# Nanobody design against a RovC-like DNA binding domain

The target is a T6SS transcription factor RovC-like DNA binding domain-containing protein from Alphaproteobacteria.

Target sequence: MPKPELNPEIVEDVPWSETITDYDERHLIVYLRLLDAVAAGASDEAMSRIVLGIDPAREAERSRNALASHLRRARWMSDNGYRHLLTTGAH

Starting nanobody, numbered sequentially along the chain: QVQLVESGGGLVQAGGSLRLSCAASGLTFSILVVGWFRQAPGKEREFVAAIFRNGTTNYADSVKGRFTISRDNSKNTQYLQMNSLKPEDTAVYYCAALAVYEDEDPEYNVYWGQGTQVTVSS

Predicted complex (target, then binder):
């Protein structure tokens, strides 16, 4: 199982699967921070700059696409993925 | 390191209620999901319920409508309210949590409590 990373590389389009991917496991903290930021009412600009490390003023299209795909995946993780990790870790 | 401590088990008559608690302790962790599993003698451990960081809940079909999982954000504690208990709910109930440490060298693990016995008599 890959180790989560504080500052993993951010792709523009998260690999989508109905199961947890190696990308997801490296990005567990990114998803956590995005979900927390949404709950706190953060702007899209703030989430991209602070959580994804993408400057929307310099890379507007990449920022928009990456944020949308990672937010969508983070919601799927919250609804599905984290339960799978809990179950798999159960002996 | 996360430690999970279950409490609230015991003996109850069929149709009764119990509330299980699972308190998490340890420094510098975030819980992504916490849940309950149960194991009756001679059976495999089975999923009961889970509550996610965003508040979403999930239940095994056998307990839907009877059990409710909730949490107290201020205490790192989650609860399983078990109503309309049946003899077939008799088992050791285990709390489990997926936790992440967000320090310079992050990692995640699944942690288990030692279990609490629930016995439902007819």
């Amino acid at each position: 199982m890959p180790k989560p990373e504080l500052n993993p590389e951010i792709v523009e389009d998260v690999p989508w699967s109905e199961t947890i991917t190696d990308y997801d496991e490296r990005h567990l903290i990114v998803y956590l921070r995005l979900l927390d930021a949404v709950a706190a009412g953060a702007s899209d600009e703030a989430m991209s700059r602070i959580v994804l490390g993408i400057d929307p003023a310099r890379e507007a299209e990449r920022s928009r696409n990456a944020l949308a795909s990672h937010l969508r995946r983070a919601r799927w993780m919250s609804d599905n993925g984290y339960r799978h990790l809990l179950t798999t870790g159960a002996h | 390191q996360v430690q999970l401590v279950e409490s609230g088990g015991g003996l109850v008559q069929a149709g009764g209620s119990l509330r299980l608690s699972c308190a998490a302790s340890g420094l510098t962790f975030s819980i992504l999901v916490v849940g309950w599993f149960r194991q009756a003698p001679g059976k495999e451990r089975e999923f009961v319920a889970a509550i996610f960081r965003n508040g979403t809940t999930n239940y095994a079909d056998s307990v839907k409508g009877r059990f409710t999982i909730s949490r107290d954000n201020s205490k790192n504690t989650q609860y399983l309210q078990m109503n309309s208990l049946k003899p077939e709910d008799t088992a050791v109930y285990y709390c489990a949590a997926l936790a992440v440490y967000e320090d310079e060298d992050p990692e995640y693990n699944v942690y288990w409590g030692q279990g609490t016995q629930v016995t439902v008599s007819s």

All structures and outcomes here are computed predictions, untested by experiment.

## CDR3 and the target's N-terminus

The first candidate changes nanobody glutamate 104 to leucine and tyrosine 108 to histidine. Glu104 grazes target Leu6, while Tyr108 rests against target Met1, Pro4, Leu28 and Leu85. The candidate is predicted to bind worse than the starting design, which remains the incumbent. No reliable pose emerges, but histidine may be too small and polar for this hydrophobic patch.

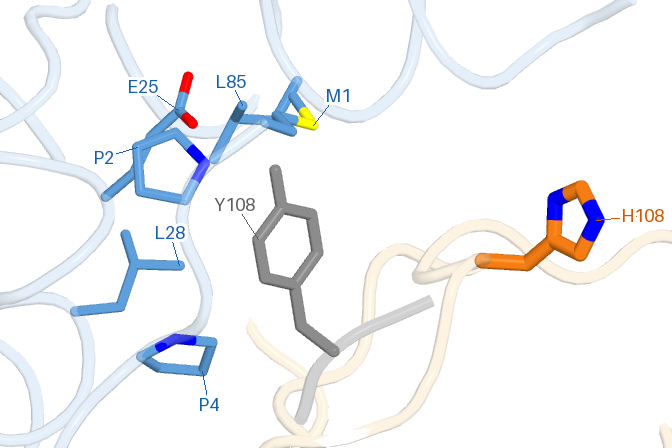
Tyrosine 108 to histidine, overlaid on the earlier pose near target Met1, Pro4, Leu28 and Leu85, with the old side chain gray, the new one orange and the target blue. Throughout, dashed lines are the polar contacts of just the one model drawn; a bond that most other predictions lack is treated as absent in the text.

Next come alanine 97 to tyrosine and proline 106 to leucine. Ala97 brushes target Leu86, and Pro106 lies against target Pro4, Glu5, Leu6 and Ile29. The pair is predicted to diminish binding. The placement is uncertain; tyrosine may crowd the loop's base, or CDR3 may miss proline's rigidity.

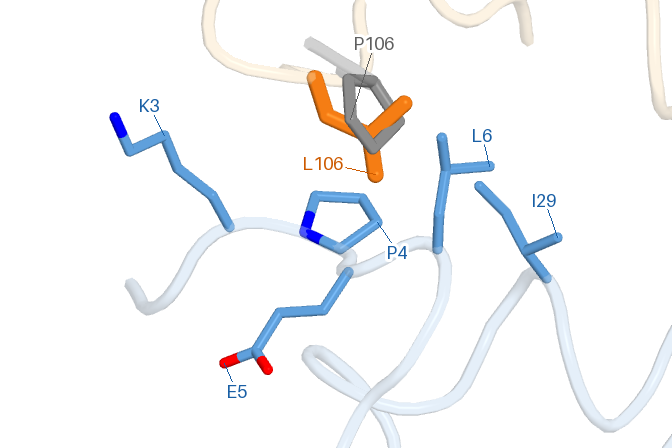
Proline 106 to leucine, near target Pro4, Glu5, Leu6 and Ile29.

## CDR2 and CDR3

Arginine 53 to tyrosine, threonine 56 to lysine and tyrosine 108 to asparagine come together. Arg53 touches target Leu32 and forms a salt bridge with target Asp36, Thr56 skims target Ser78 and Asp79, and Tyr108 covers the hydrophobic patch. This is expected to be a weaker binder. Its pose is unresolved, and losing either the charge pair or the ring at 108 could be responsible.

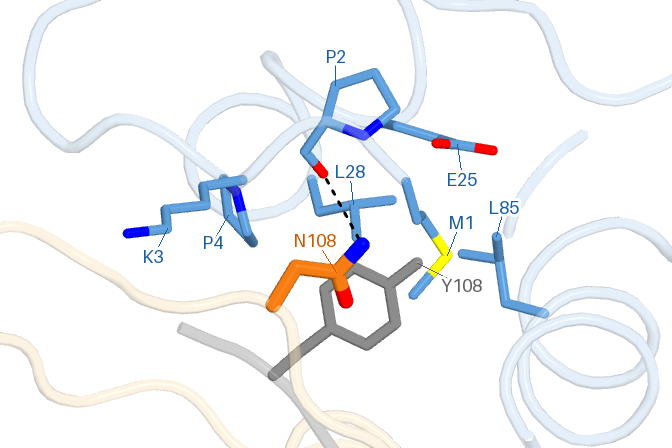
Tyrosine 108 to asparagine, near target Met1, Pro4, Leu28 and Leu85.

Another candidate combines asparagine 58 to arginine, aspartate 105 to lysine and valine 110 to proline. Asn58 hydrogen bonds to target Arg83, Asp105 pairs with target Lys3, and Val110 contacts target Leu86 and Gly89. These mutations are expected to reduce affinity. No dependable complex is modelled, possibly because the new positive charges would face positive target residues.

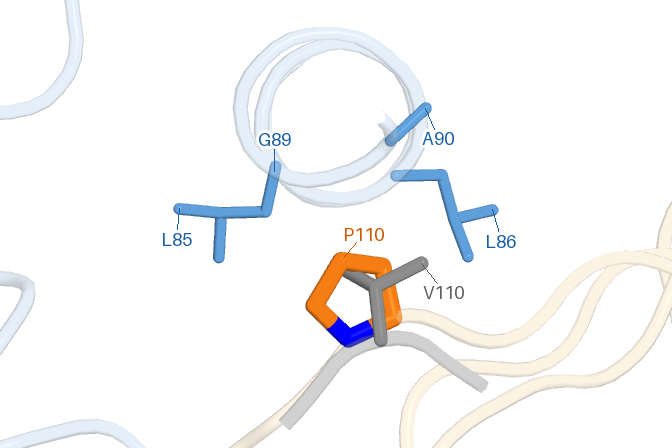
Valine 110 to proline, near target Leu85, Leu86 and Gly89.

Proline 106 to asparagine alone replaces the ring beside target Pro4, Leu6 and Ile29. The result is a poorer predicted binder with no settled pose. A flexible, polar residue probably suits these nonpolar neighbours less well.

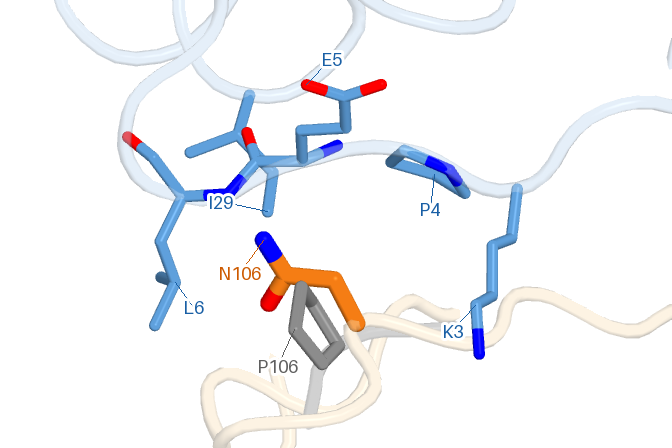
Proline 106 to asparagine, near target Pro4, Leu6 and Ile29.

Proline 106 to isoleucine and tyrosine 108 to lysine alter the residues flanking target Pro4. The candidate is predicted to bind worse. Its contacts cannot be trusted, though a charged lysine seems an unlikely partner for target Leu28 and Leu85.

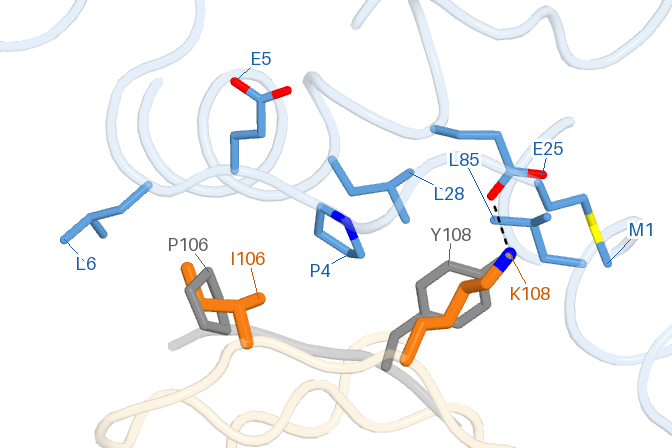
Proline 106 to isoleucine and tyrosine 108 to lysine, near target Pro4, Leu6, Leu28 and Leu85.

## Around target Leu86

Asparagine 58 to tyrosine and valine 110 to leucine replace the partner of target Arg83 and a neighbour of target Leu86. Together they are predicted to diminish binding. The model finds no convincing pose, and either larger side chain might fit badly.

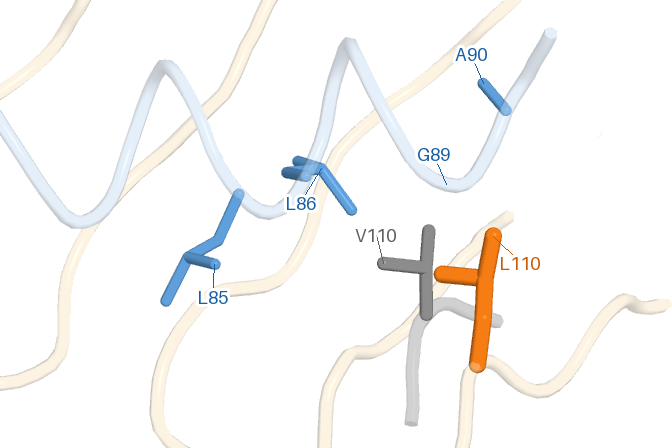
Valine 110 to leucine, near target Leu85, Leu86 and Gly89.

Valine 110 to leucine returns with glycine 35 to leucine, at a nanobody position that just reaches target Leu86. A weaker binder is expected. The pose is again undetermined; added bulk may leave too little room for the target's leucine.

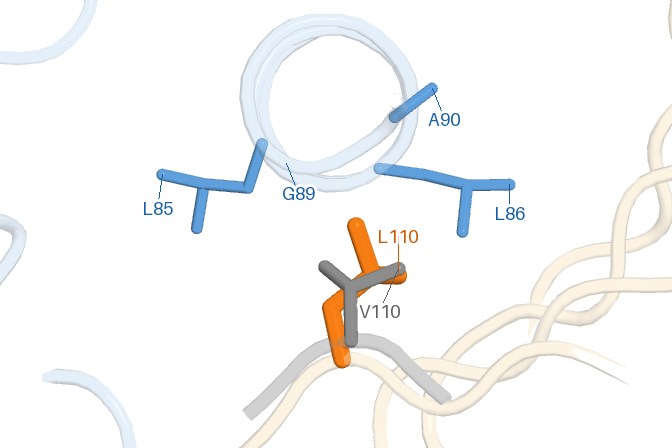
Valine 110 to leucine, overlaid on the earlier pose near target Leu86 and Gly89.

## CDR1 and the target's helices

The next mutations are leucine 32 to tyrosine, phenylalanine 52 to isoleucine and tyrosine 108 to tryptophan. Nanobody Leu32 contacts target Leu32 and Tyr82, Phe52 meets target Ser78 and Tyr82, and Tyr108 occupies the patch around target Leu28. This candidate is predicted to bind better and becomes the incumbent. Tyr32 touches target Leu28 and Leu32, Ile52 keeps its predecessor's partners, and Trp108 also reaches target His91. The larger ring may cover more surface, but no mutation can be credited individually.

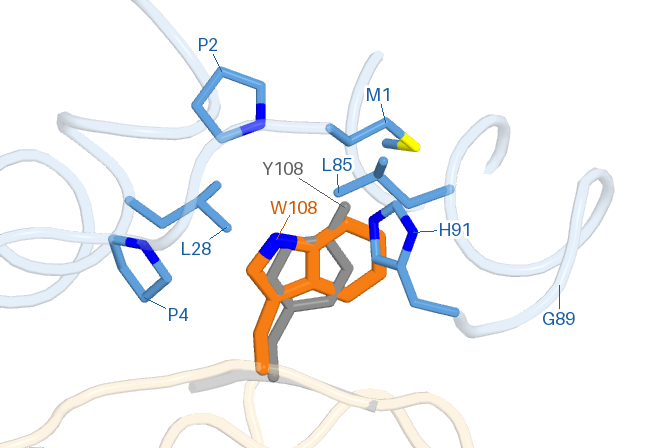
Tyrosine 108 to tryptophan, near target Met1, Pro4, Leu28, Leu85 and His91.

Tyrosine 32 to serine, at the contact with target Leu28 and Leu32, accompanies alanine 96 to glutamate, at the fringe of target Leu86. The pair is expected to reduce affinity sharply. There is no credible pose; serine may leave a gap, and glutamate may bury a charge.

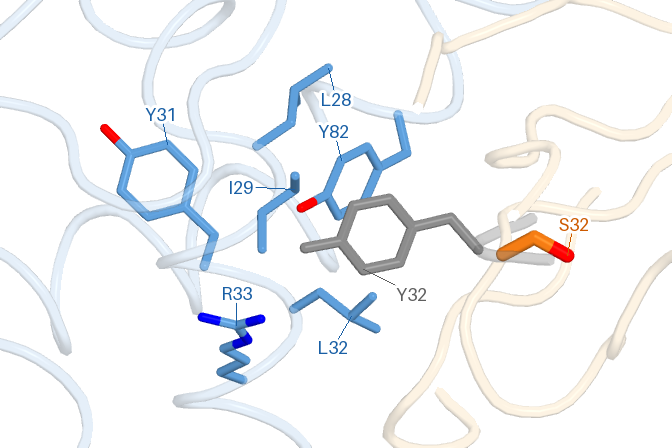
Tyrosine 32 to serine, overlaid on the earlier pose near target Leu28 and Leu32.

Tyrosine 32 to arginine changes that same contact alone. It is predicted to boost binding and is carried forward. Arg32 still leans on target Leu32 and adds a salt bridge to target Asp36, probably because its long stem serves the leucine while its tip reaches the acid. Nanobody Asn58 gains hydrogen bonds to target Arg83 and the Asp79 backbone, and Val100 meets target Leu32.

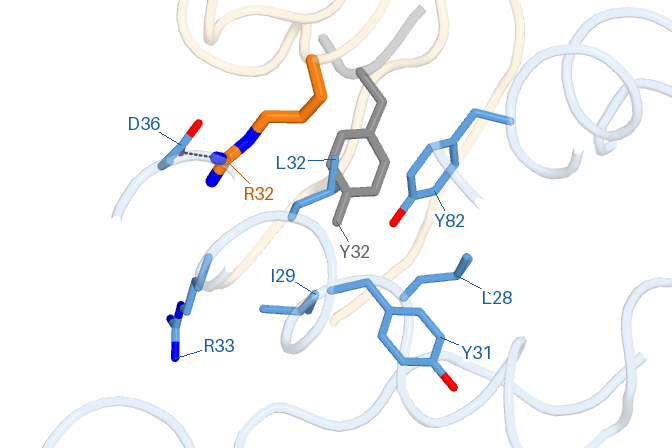
Tyrosine 32 to arginine, near target Leu28, Leu32 and Asp36.

Arginine 32 to tyrosine, tryptophan 108 to tyrosine and asparagine 109 to leucine follow. Arg32 holds the Asp36 bridge, Trp108 spans target Met1 to Gly89, and Asn109 touches target His91. Predicted binding is about unchanged, so the incumbent stays. The bridge disappears, Tyr108 lets go of target Met1 and Gly89, Leu109 has no stable partner, and Asn58 loses target Arg83. These losses do not explain the tie, which cautions against calling Arg32 or Trp108 essential.

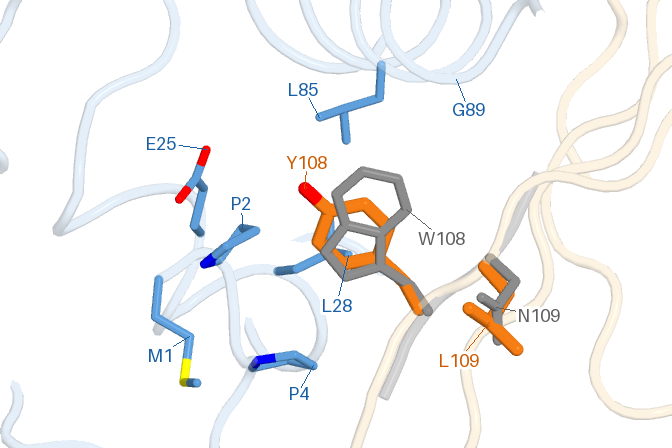
Tryptophan 108 to tyrosine and asparagine 109 to leucine, near target Met1, Pro4, Leu28 and Leu85.

## The CDR2 edge

Isoleucine 52 to phenylalanine and threonine 56 to phenylalanine replace residues that touch target Ser78, Thr56 only faintly. This is a better predicted binder and takes over as the incumbent. Phe52 reaches target Leu32, Ser78 and Tyr82, while Phe56 meets target Leu35 and Ala39. Nanobody Asn54 gains a hydrogen bond to target Asp36, and Asn58 shifts its backbone bond from target Asp79 to Ser78. The rings may together fill space between the helices.

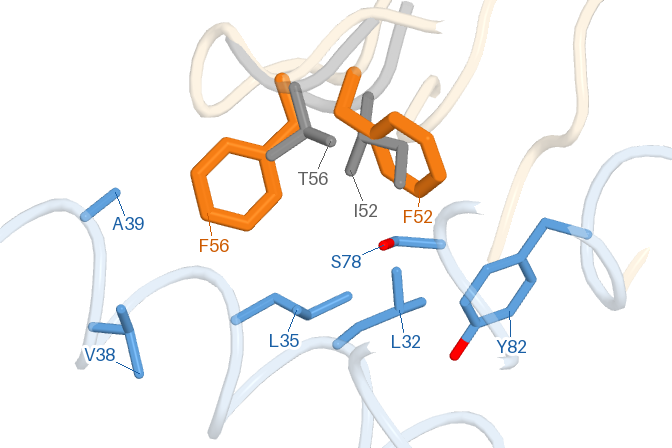
Isoleucine 52 and threonine 56 to phenylalanine, near target Leu32, Leu35, Ala39, Ser78 and Tyr82.

## Along CDR3

Aspartate 103 to tyrosine changes a residue that only grazes target Leu6. The candidate is predicted to bind about equally and is not kept. Tyrosine is just as peripheral, suggesting this position contributes little.

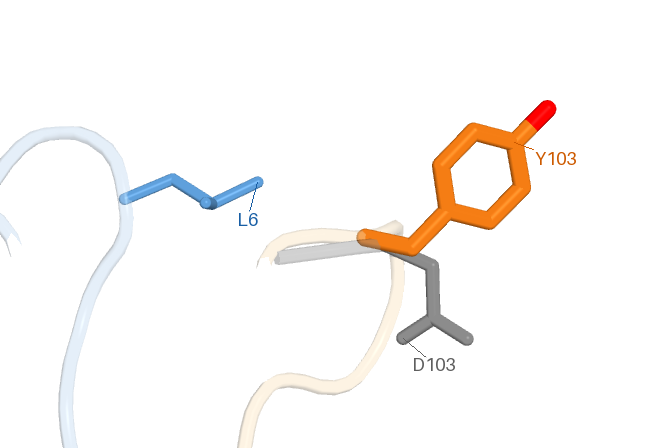
Aspartate 103 to tyrosine, near target Leu6.

Aspartate 103 to glutamate comes with aspartate 105 to glycine, at the salt bridge to target Lys3. A much weaker binder is expected. Glu103 has no lasting contact and Gly105 scarcely reaches the lysine; nanobody Phe52 also loses target Leu32, and Asn54 its bond to target Asp36. The missing charge and a looser loop are plausible causes.

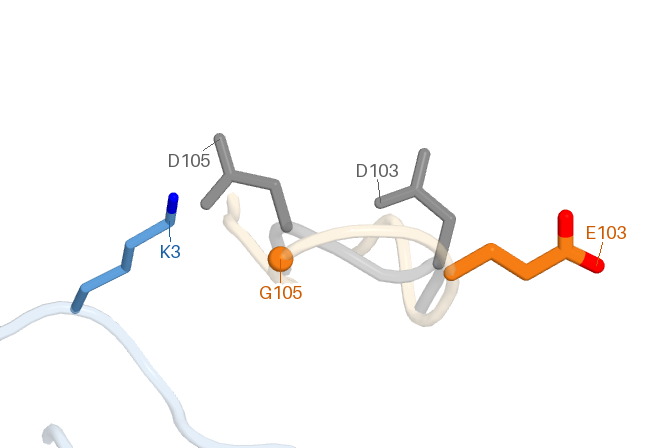
Aspartate 103 to glutamate and aspartate 105 to glycine, near target Lys3.

Asparagine 54 to alanine joins valine 100 to isoleucine and proline 106 to isoleucine. Asn54 bonds to target Asp36, Val100 contacts target Ile29 and Leu32, and Pro106 lines target Pro4 to Leu6 and Ile29. The candidate is predicted to bind far worse. Ala54 cannot make the hydrogen bond, and Ile100 loses target Leu32. Ile106 keeps proline's partners, yet the neighbouring Asp105 loses its bridge to target Lys3, hinting that proline matters for loop shape.

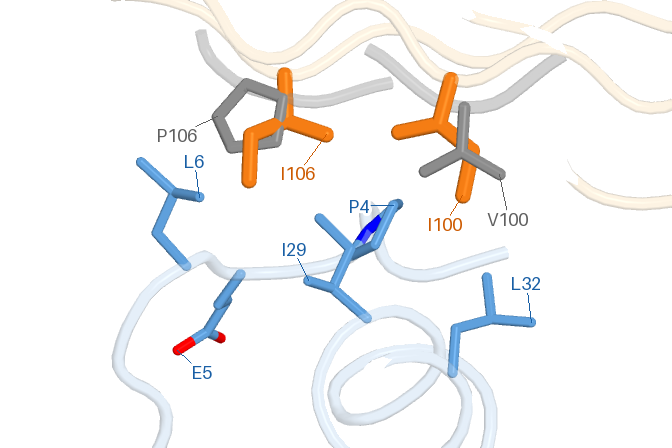
Valine 100 and proline 106 to isoleucine, near target Pro4, Leu6, Ile29 and Leu32.

Glutamate 107 to asparagine and valine 110 to asparagine replace a faint contact with target Pro4 and a nonpolar one with target Leu86 and Gly89. The pair is expected to enhance affinity and is kept. Asn107 lies against target Lys3, and Asn110 hydrogen bonds to the backbone of target Leu85, Leu86 and Thr88. Nanobody Trp112 gains a backbone bond to target Leu86, though Pro106 loses target Ile29. Asn110 may cap the helix end, which the side chains of valine, leucine and proline cannot do, but its effect is not isolated.

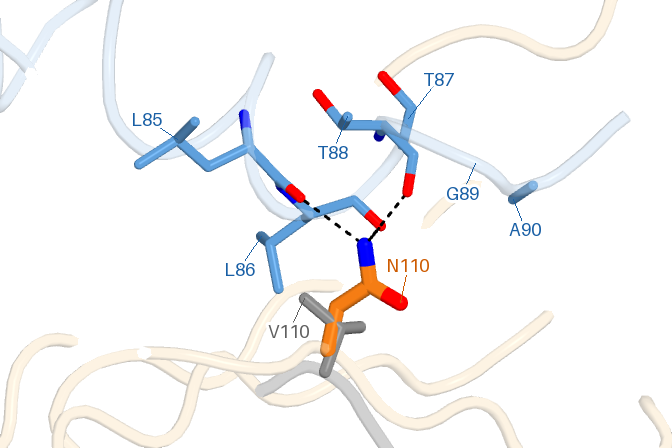
Valine 110 to asparagine, near target Leu85, Leu86, Thr87 and Thr88.

## The whole interface

That candidate is the best overall and is predicted to bind far better than the start, with a confidently modelled interface. It differs by Arg32, Phe56, Asn107, Trp108 and Asn110, and its Phe56 now rests on target Ser78.

Final sequence: QVQLVESGGGLVQAGGSLRLSCAASGLTFSIRVVGWFRQAPGKEREFVAAIFRNGFTNYADSVKGRFTISRDNSKNTQYLQMNSLKPEDTAVYYCAALAVYEDEDPNWNNYWGQGTQVTVSS

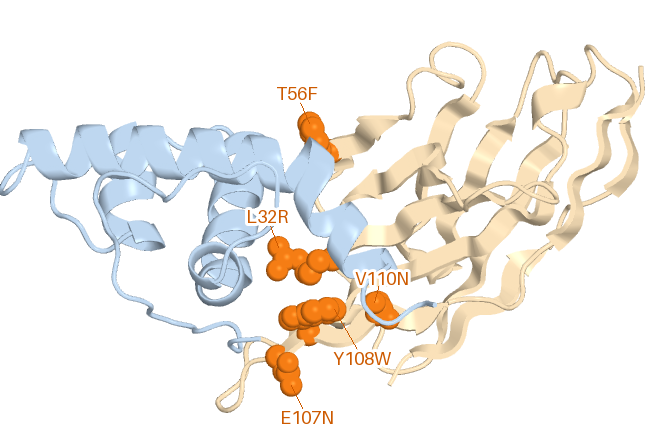
The final complex, with the target pale blue, the nanobody pale orange and side chains that differ from the start as orange spheres.

The predictions favor a nonpolar center: a large aromatic at nanobody position 108 against target Pro4, Leu28 and Leu85, with Phe52, Leu98 and Val100 covering target Ile29, Leu32 and Tyr82. Framework Phe37 and Trp112 meet target Leu86 and Thr87, and Pro106 probably holds CDR3 in shape.

Around this, they favor matched polar groups: Arg32 and Asn54 at target Asp36, Glu102 at target Arg33, Asp105 at target Lys3, and Asn58 and Asn110 at the target's backbone. They disfavor replacing Pro106 and, with less certainty because the mutations came in groups, removing the charge at 105, shrinking 32 or 54, putting small polar or charged residues at 108, and adding bulk or charge near target Leu86.